# Fitting a nanobody to the end of a helix

How does a binder grip a surface where acidic side chains, exposed backbone and greasy groups lie side by side? Each needs a different partner, and covering a polar group without satisfying it has a cost. Our target, an HI0074 family nucleotidyltransferase substrate binding protein from Eubacteriales, poses this problem where its last helix ends beside neighbouring loops.

Target sequence: MKKYENFCKALGNLKIGTQLEPPYTIVEQTGIVGLFEICFEQSWKLMKELLELHGRHEASSGSPRQIIKIAFQSGMITDEDAWLELLEVRNLLAHTYSDEQTLDSIRKIKADFVSVFEKLKNEIDDNWLL

Starting nanobody: QVQLQESGGGLVQAGGSLRLSCTYSGQLFGSGYMGWFRQAPGKERETVATIKRHNGRTQYADAVKGRFTISRDNAKDTVYLEMNSLKPEDTAVYYCASLRNVGGELIPLNWGQGTQVTVSS

Here is the predicted structure of the unmutated complex.
Amino acid sequence: MKKYENFCKALGNLKIGTQLEPPYTIVEQTGIVGLFEICFEQSWKLMKELLELHGRHEASSGSPRQIIKIAFQSGMITDEDAWLELLEVRNLLAHTYSDEQTLDSIRKIKADFVSVFEKLKNEIDDNWLL
Amino acid sequence: QVQLQESGGGLVQAGGSLRLSCTYSGQLFGSGYMGWFRQAPGKERETVATIKRHNGRTQYADAVKGRFTISRDNAKDTVYLEMNSLKPEDTAVYYCASLRNVGGELIPLNWGQGTQVTVSS
């Protein structure tokens, strides 16, 4: 499945980027943020496609927030609040913000969000590939 | 609406062989595995064998290892249980199920109606 392969590649790249340690250069900060944004976009689009393939036709017109809700209701994800936080941080990072907000987001990516993506990868590999 | 239908049960002498089939229709929503279970009279239903749908990886109960083989044909939406060297203690109703891995545990989501296997001495 191409979208699954794309998600796995994006997650792999993000994991490499999160091996960097502070203090970060501006290029490193931009790189980690960009890799997170790509990984998030690939993750919710993958969930959307899998939900559609598994007969959840309401996913076909869903926003990222709606896809997260349907995925939680379907058991594809188990922590809806973590995924809503992922979306919130992605939306924050789509605008120009303080260095403090950016560094705080990177801490969350490294400490929490990579693990959330890894849990999704394992769930899809186990139960959702056709 | 998911439907699972078993076939291939019957009466066989000890040492004999049977092949069970389970054909499924509809969407196997979030079910990464298929399995065969059995229930002897007065006993709890127990796992016999499981198979991962995507890659064919299998697991077996100790009591059937080396005698039973689970396989799948995704093109035909069918799972098989080949039972060899049958013993009277294999006598049971055999059920097909779709399974989901939840936290490392395979949870049955859909069941077939069952097919009787009777092994005479």
């Amino acid at each position: 499945m191409k979208k699954y392969e794309n998600f796995c590649k994006a997650l792999g790249n993000l994991k490499i980027g999160t091996q960097l340690e502070p203090p970060y250069t501006i290029v490193e900060q931009t790189g980690i943020v960009g890799l997170f944004e790509i990984c998030f976009e690939q993750s919710w689009k993958l969930m959307k496609e899998l939900l559609e393939l598994h007969g959840r036709h309401e996913a076909s017109s869903g926003s990222p927030r709606q896809i997260i809700k349907i995925a939680f209701q379907s058991g594809m994800i188990t922590d809806e609040d973590a995924w809503l936080e992922l979306l919130e941080v992605r939306n924050l990072l789509a605008h120009t913000y303080s260095d403090e907000q950016t560094l705080d987001s990177i801490r969350k990516i490294k400490a929490d969000f990579v693990s959330v993506f890894e849990k999704l990868k394992n769930e899809i590999d186990d139960n959702w590939l056709l | 609406q998911v439907q699972l239908q078993e076939s291939g049960g019957g009466l066989v002498q000890a040492g004999g062989s049977l092949r069970l089939s389970c054909t499924y229709s509809g969407q196997l929503f979030g079910s990464g595995y298929m399995g065969w279970f059995r229930q002897a009279p007065g006993k709890e239903r127990e796992t016999v064998a499981t198979i991962k749908r995507h890659n064919g990886r299998t697991q077996y109960a100790d009591a059937v290892k080396g005698r039973f083989t689970i396989s799948r044909d995704n093109a035909k939406d069918t799972v098989y249980l080949e039972m060899n060297s049958l013993k009277p203690e294999d006598t049971a109703v055999y059920y097909c199920a779709s399974l989901r891995n939840v936290g490392g545990e395979l949870i049955p989501l859909n069941w077939g109606q069952g097919t009787q296997v009777t092994v005479s001495s």

Numbering is sequential along each chain and follows no antibody scheme. All structures and binding changes here are computational predictions, unconfirmed by measurement. Each variant is compared with the parent sequence, meaning the best design so far.

## The CDR loops around the target's last helix

Should the G32->T/Y33->F variant bind worse than the parent sequence?

Prediction: Yes, worse. Both original CDR1 residues only graze target D126 and N127, and the variant cannot be placed reliably. Glycine's small size or tyrosine's hydroxyl may matter, but the effects of the swaps cannot be separated.

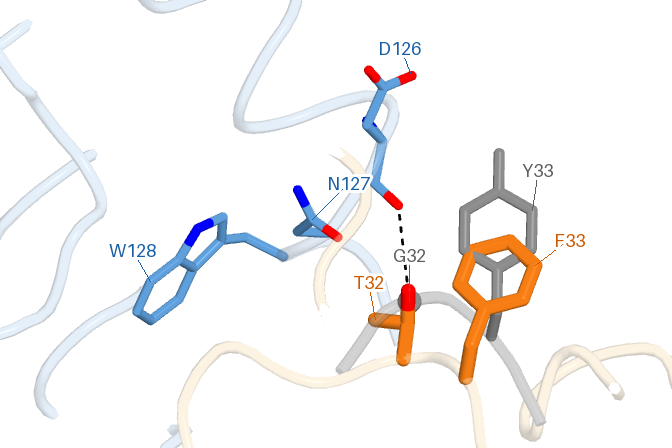
Binder G32->T/Y33->F near target D126, N127 and W128, with old side chains gray, new ones orange and target residues blue. Each close-up shows one of several predicted models, with close polar atoms joined by dashes; a bond that most other predictions lack is treated as absent in the text.

What's the binding verdict on R100->P?

Prediction: Unfavorable, with weaker binding. In CDR3, R100 forms a salt bridge with target E123 and hydrogen-bonds to the backbone of target G75. Proline can do neither, which probably explains the loss, though the variant's own contacts are uncertain.

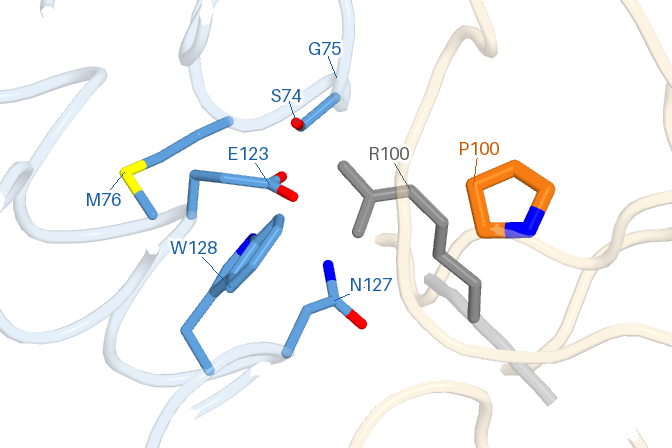
Binder R100->P near target G75, E123 and N127.

Does G30->S/N101->Y favor or disfavor binding?

Prediction: It disfavors binding. Binder G30 brushes target H54, N127 and W128, while binder N101 rests against target D126 and bonds through its backbone to target N127. Either larger side chain might crowd this region, but there is no dependable model to show which.

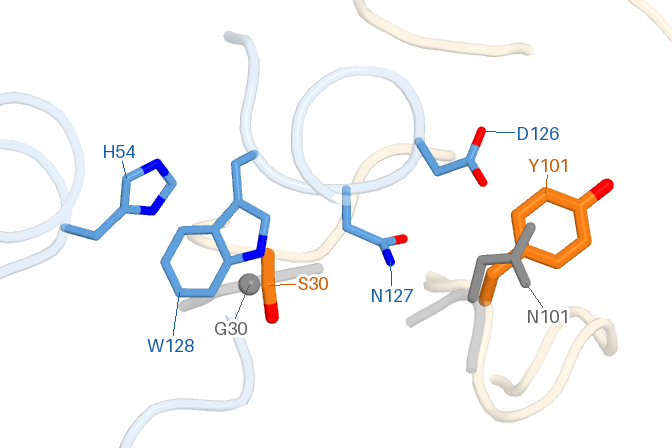
Binder G30->S/N101->Y near target H54, D126, N127 and W128.

What's F29->V/K52->Y likely to do to binding?

Prediction: Likely diminish it. Binder F29 nestles among target H54, R56, S74 and W128. In CDR2, K52 forms salt bridges with target D125 and D126 and bonds to the D125 backbone. The variant has no clear placement. Valine shortens the reach and tyrosine removes the charge, so either could be responsible.

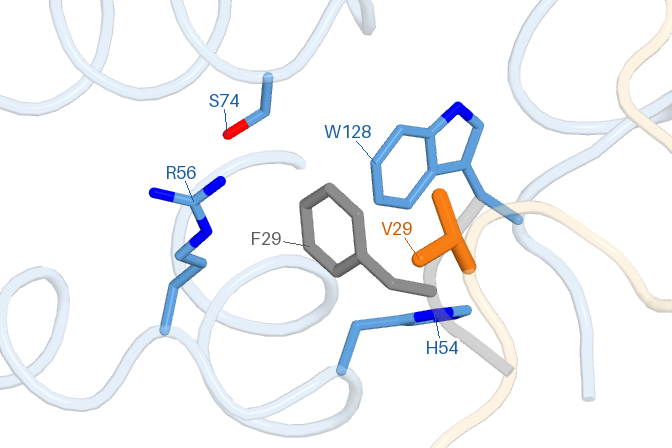
Binder F29->V, laid onto the parent's pose, near target H54, R56, S74 and W128.

Should G32->Y alone bind worse than the parent sequence?

Prediction: Yes, worse. Binder G32 makes only glancing contact with target D126 and N127, yet with tyrosine no convincing complex emerges. The position may lack room, or the loop may need glycine's flexibility. The starting design remains the parent sequence.

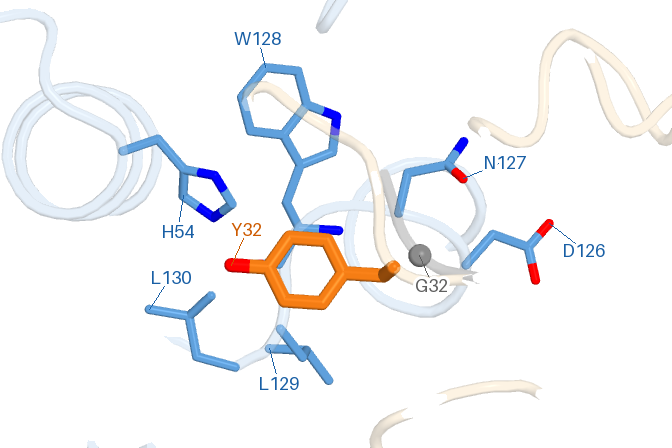
Binder G32->Y, laid onto the parent's pose, near target D126, N127, W128 and L129.

## CDR3 and CDR1 beside target D126 and N127

What's the verdict on N101->V?

Prediction: Favorable, with stronger binding. Valine keeps the packing against target D126 and the hydrogen bond to target N127, which uses the binder's backbone and so needs no side-chain amide. Elsewhere, binder H54 gains packing against target L130, while binder R100 loses its bond to target G75. A small shift in fit may explain the gain. V101 joins the parent sequence.

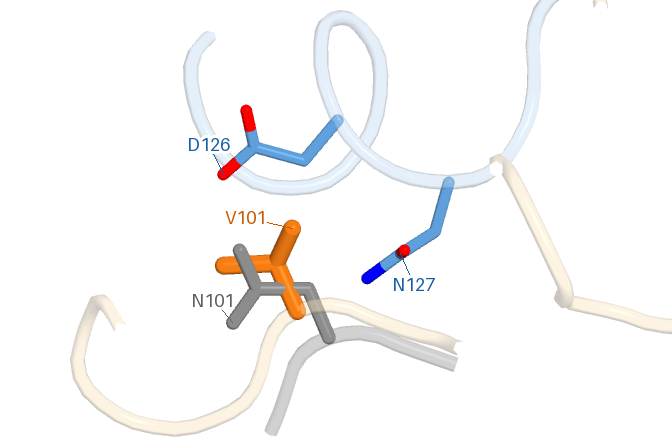
Binder N101->V beside target D126 and N127.

Does S31->E/G32->L favor or disfavor binding?

Prediction: It strongly disfavors binding. Binder S31 and G32 lightly touch target N127, with G32 also near target D126, and the variant's position is unresolved. Glutamate may be repelled by this acidic stretch, and leucine may be too large a replacement for glycine.

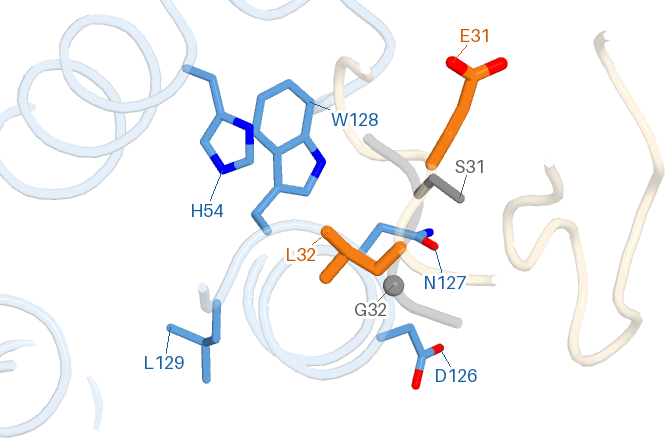
Binder S31->E/G32->L near target D126, N127 and W128.

What's R100->H likely to do?

Prediction: Likely diminish binding greatly. In the parent sequence, R100 pairs with target E123 and lies against target N127. The variant gives no trustworthy arrangement, but histidine, being shorter and mostly uncharged, probably cannot sustain the salt bridge.

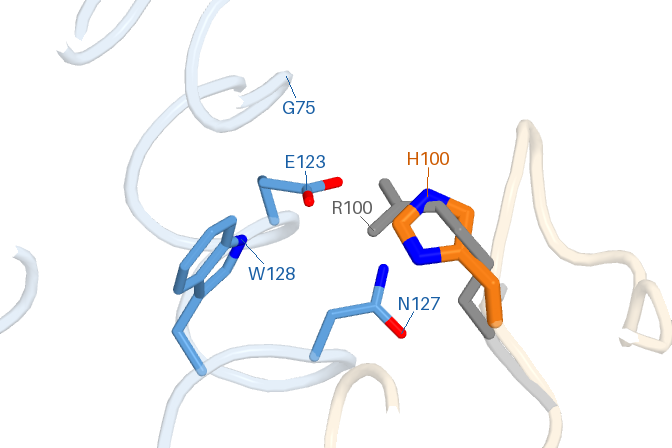
Binder R100->H, laid onto the parent's pose, near target G75, E123 and N127.

Should Y33->I/R100->H bind worse than the parent sequence?

Prediction: Yes, far worse. Binder Y33 only skims target D126, whereas replacing R100 again removes the partner of target E123. The new contacts cannot be assigned. Since R100->H alone gives a large predicted loss, we learn only that isoleucine does not rescue it.

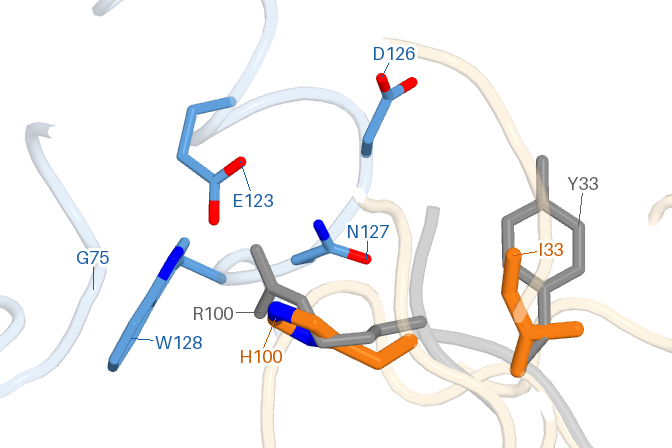
Binder Y33->I/R100->H, laid onto the parent's pose, near target E123, D126 and N127.

What's the binding verdict on S31->V?

Prediction: Favorable, with stronger binding. Serine and valine both make only faint contact with target N127 from this CDR1 position, so the contacts do not explain the gain. V31 is carried forward alongside V101.

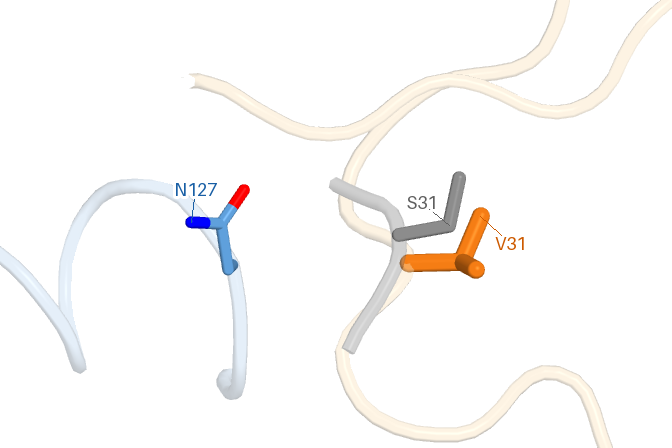
Binder S31->V beside target N127.

## Around target W128 and the neighbouring loops

Does F29->L/V101->K favor or disfavor binding?

Prediction: It favors binding. Like phenylalanine, binder L29 sits against target H54, R56, S74 and W128. Binder K101 retains the packing with target D126 and the backbone bond to target N127. Leucine may fit more comfortably, or lysine may complement the nearby acids, although it shows no salt bridge. Neither swap is tested alone, and both enter the parent sequence.

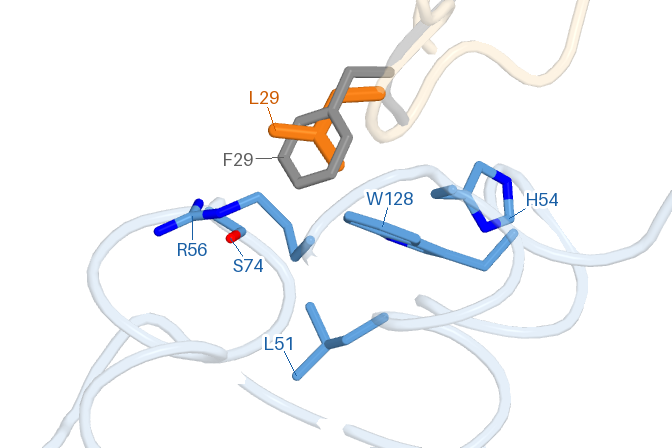
Binder F29->L among target L51, H54, R56, S74 and W128.

What's G30->P likely to do to binding?

Prediction: Likely diminish it sharply. Proline presses against target W128, which glycine only brushes, and binder Q27 gains a bond to the backbone of target H54. However, binder L29 loses its packing with W128, and a backbone-to-backbone hydrogen bond, present in the parent between binder V31 and target N127, disappears. The rigid ring probably distorts CDR1.

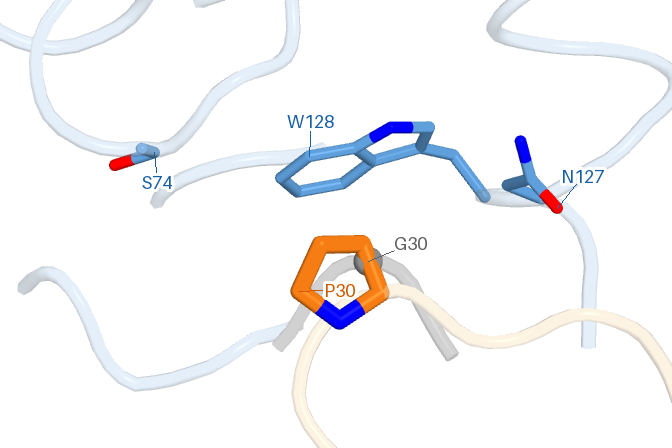
Binder G30->P near target S74, N127 and W128.

Should the binder's H54->V variant bind worse than the parent sequence?

Prediction: No, about the same. Both histidine and valine at this CDR2 position lean on target L129 and L130, suggesting that nonpolar contact suffices. Binder V31 loses its backbone bond to target N127, and binder K52 its salt bridge to target D125, without an evident net cost. The parent sequence keeps histidine.

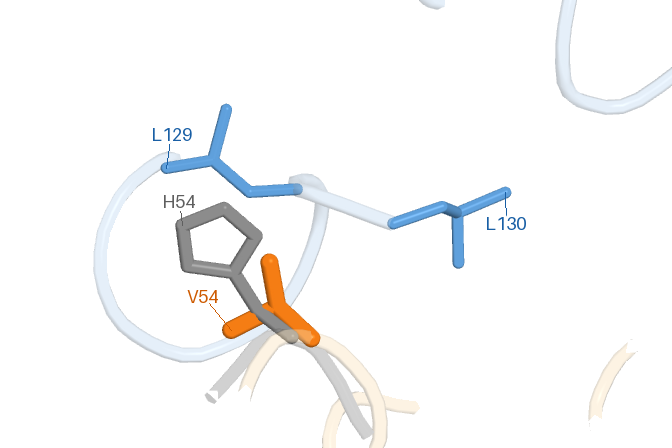
Binder H54->V beside target L129 and L130.

What's the verdict on G30->D?

Prediction: Unfavorable, with much weaker binding. Aspartate turns glycine's light touch on target W128 into packing, but covering a carboxylate with an aromatic ring is probably costly. Since proline also fares badly, the simplest inference is that this position needs glycine's size or backbone freedom.

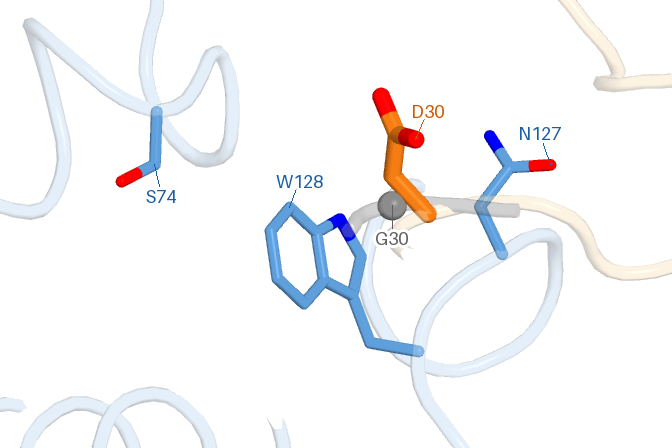
Binder G30->D near target S74, N127 and W128.

Does Q27->Y favor or disfavor binding?

Prediction: It does neither. In CDR1, Q27 rests on target G55, and tyrosine extends that contact to target H54. The added contact brings no apparent benefit, so glutamine stays.

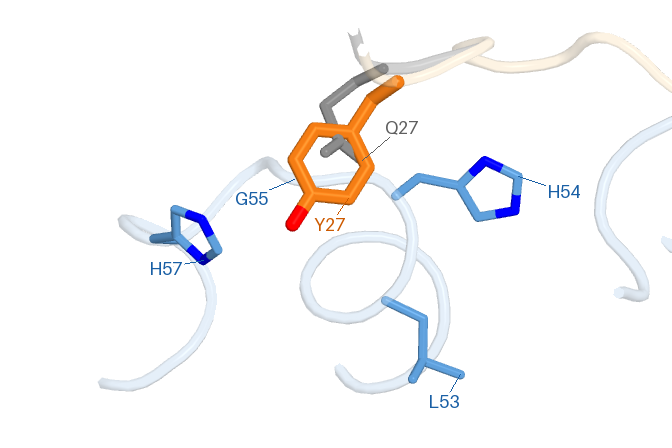
Binder Q27->Y near target L53, H54, G55 and H57.

## The whole interface

The best design overall carries F29->L/S31->V/N101->K relative to the start. It is predicted to bind far better than the starting nanobody, with moderate confidence in the modelled interface.

Final sequence: QVQLQESGGGLVQAGGSLRLSCTYSGQLLGVGYMGWFRQAPGKERETVATIKRHNGRTQYADAVKGRFTISRDNAKDTVYLEMNSLKPEDTAVYYCASLRKVGGELIPLNWGQGTQVTVSS

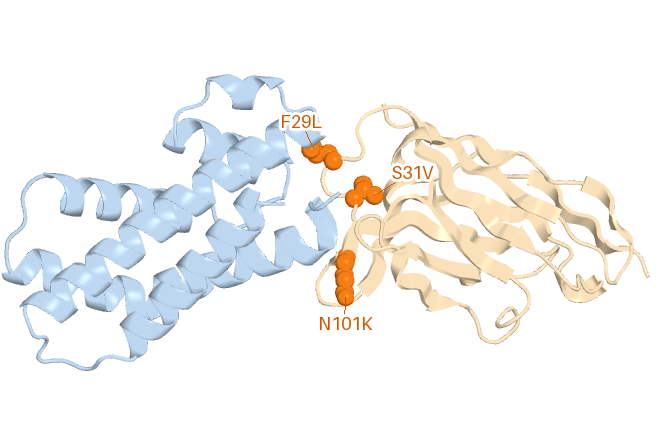
The final complex, with the target pale blue, the binder pale orange and the side chains from F29->L/S31->V/N101->K as orange spheres.

So what does this target want? The predictions favor positive side chains facing its acidic helix end, most clearly binder R100 opposite target E123. Binder K52 opposite target D125 fits the same pattern, though it is never changed alone. Binder position 101 holds target N127 through its backbone and accommodates valine or, alongside L29, lysine.

For packing, the predictions favor a hydrophobic side chain such as leucine at binder position 29, reaching target H54, R56, S74 and W128, and valine at position 31. Histidine or valine at binder position 54 can cover target L129 and L130, and position 27 accepts glutamine or tyrosine.

They argue against replacing binder R100, G30 or G32. Every variant that does so is predicted to bind worse, even when a new side chain at position 30 makes closer contact with the target.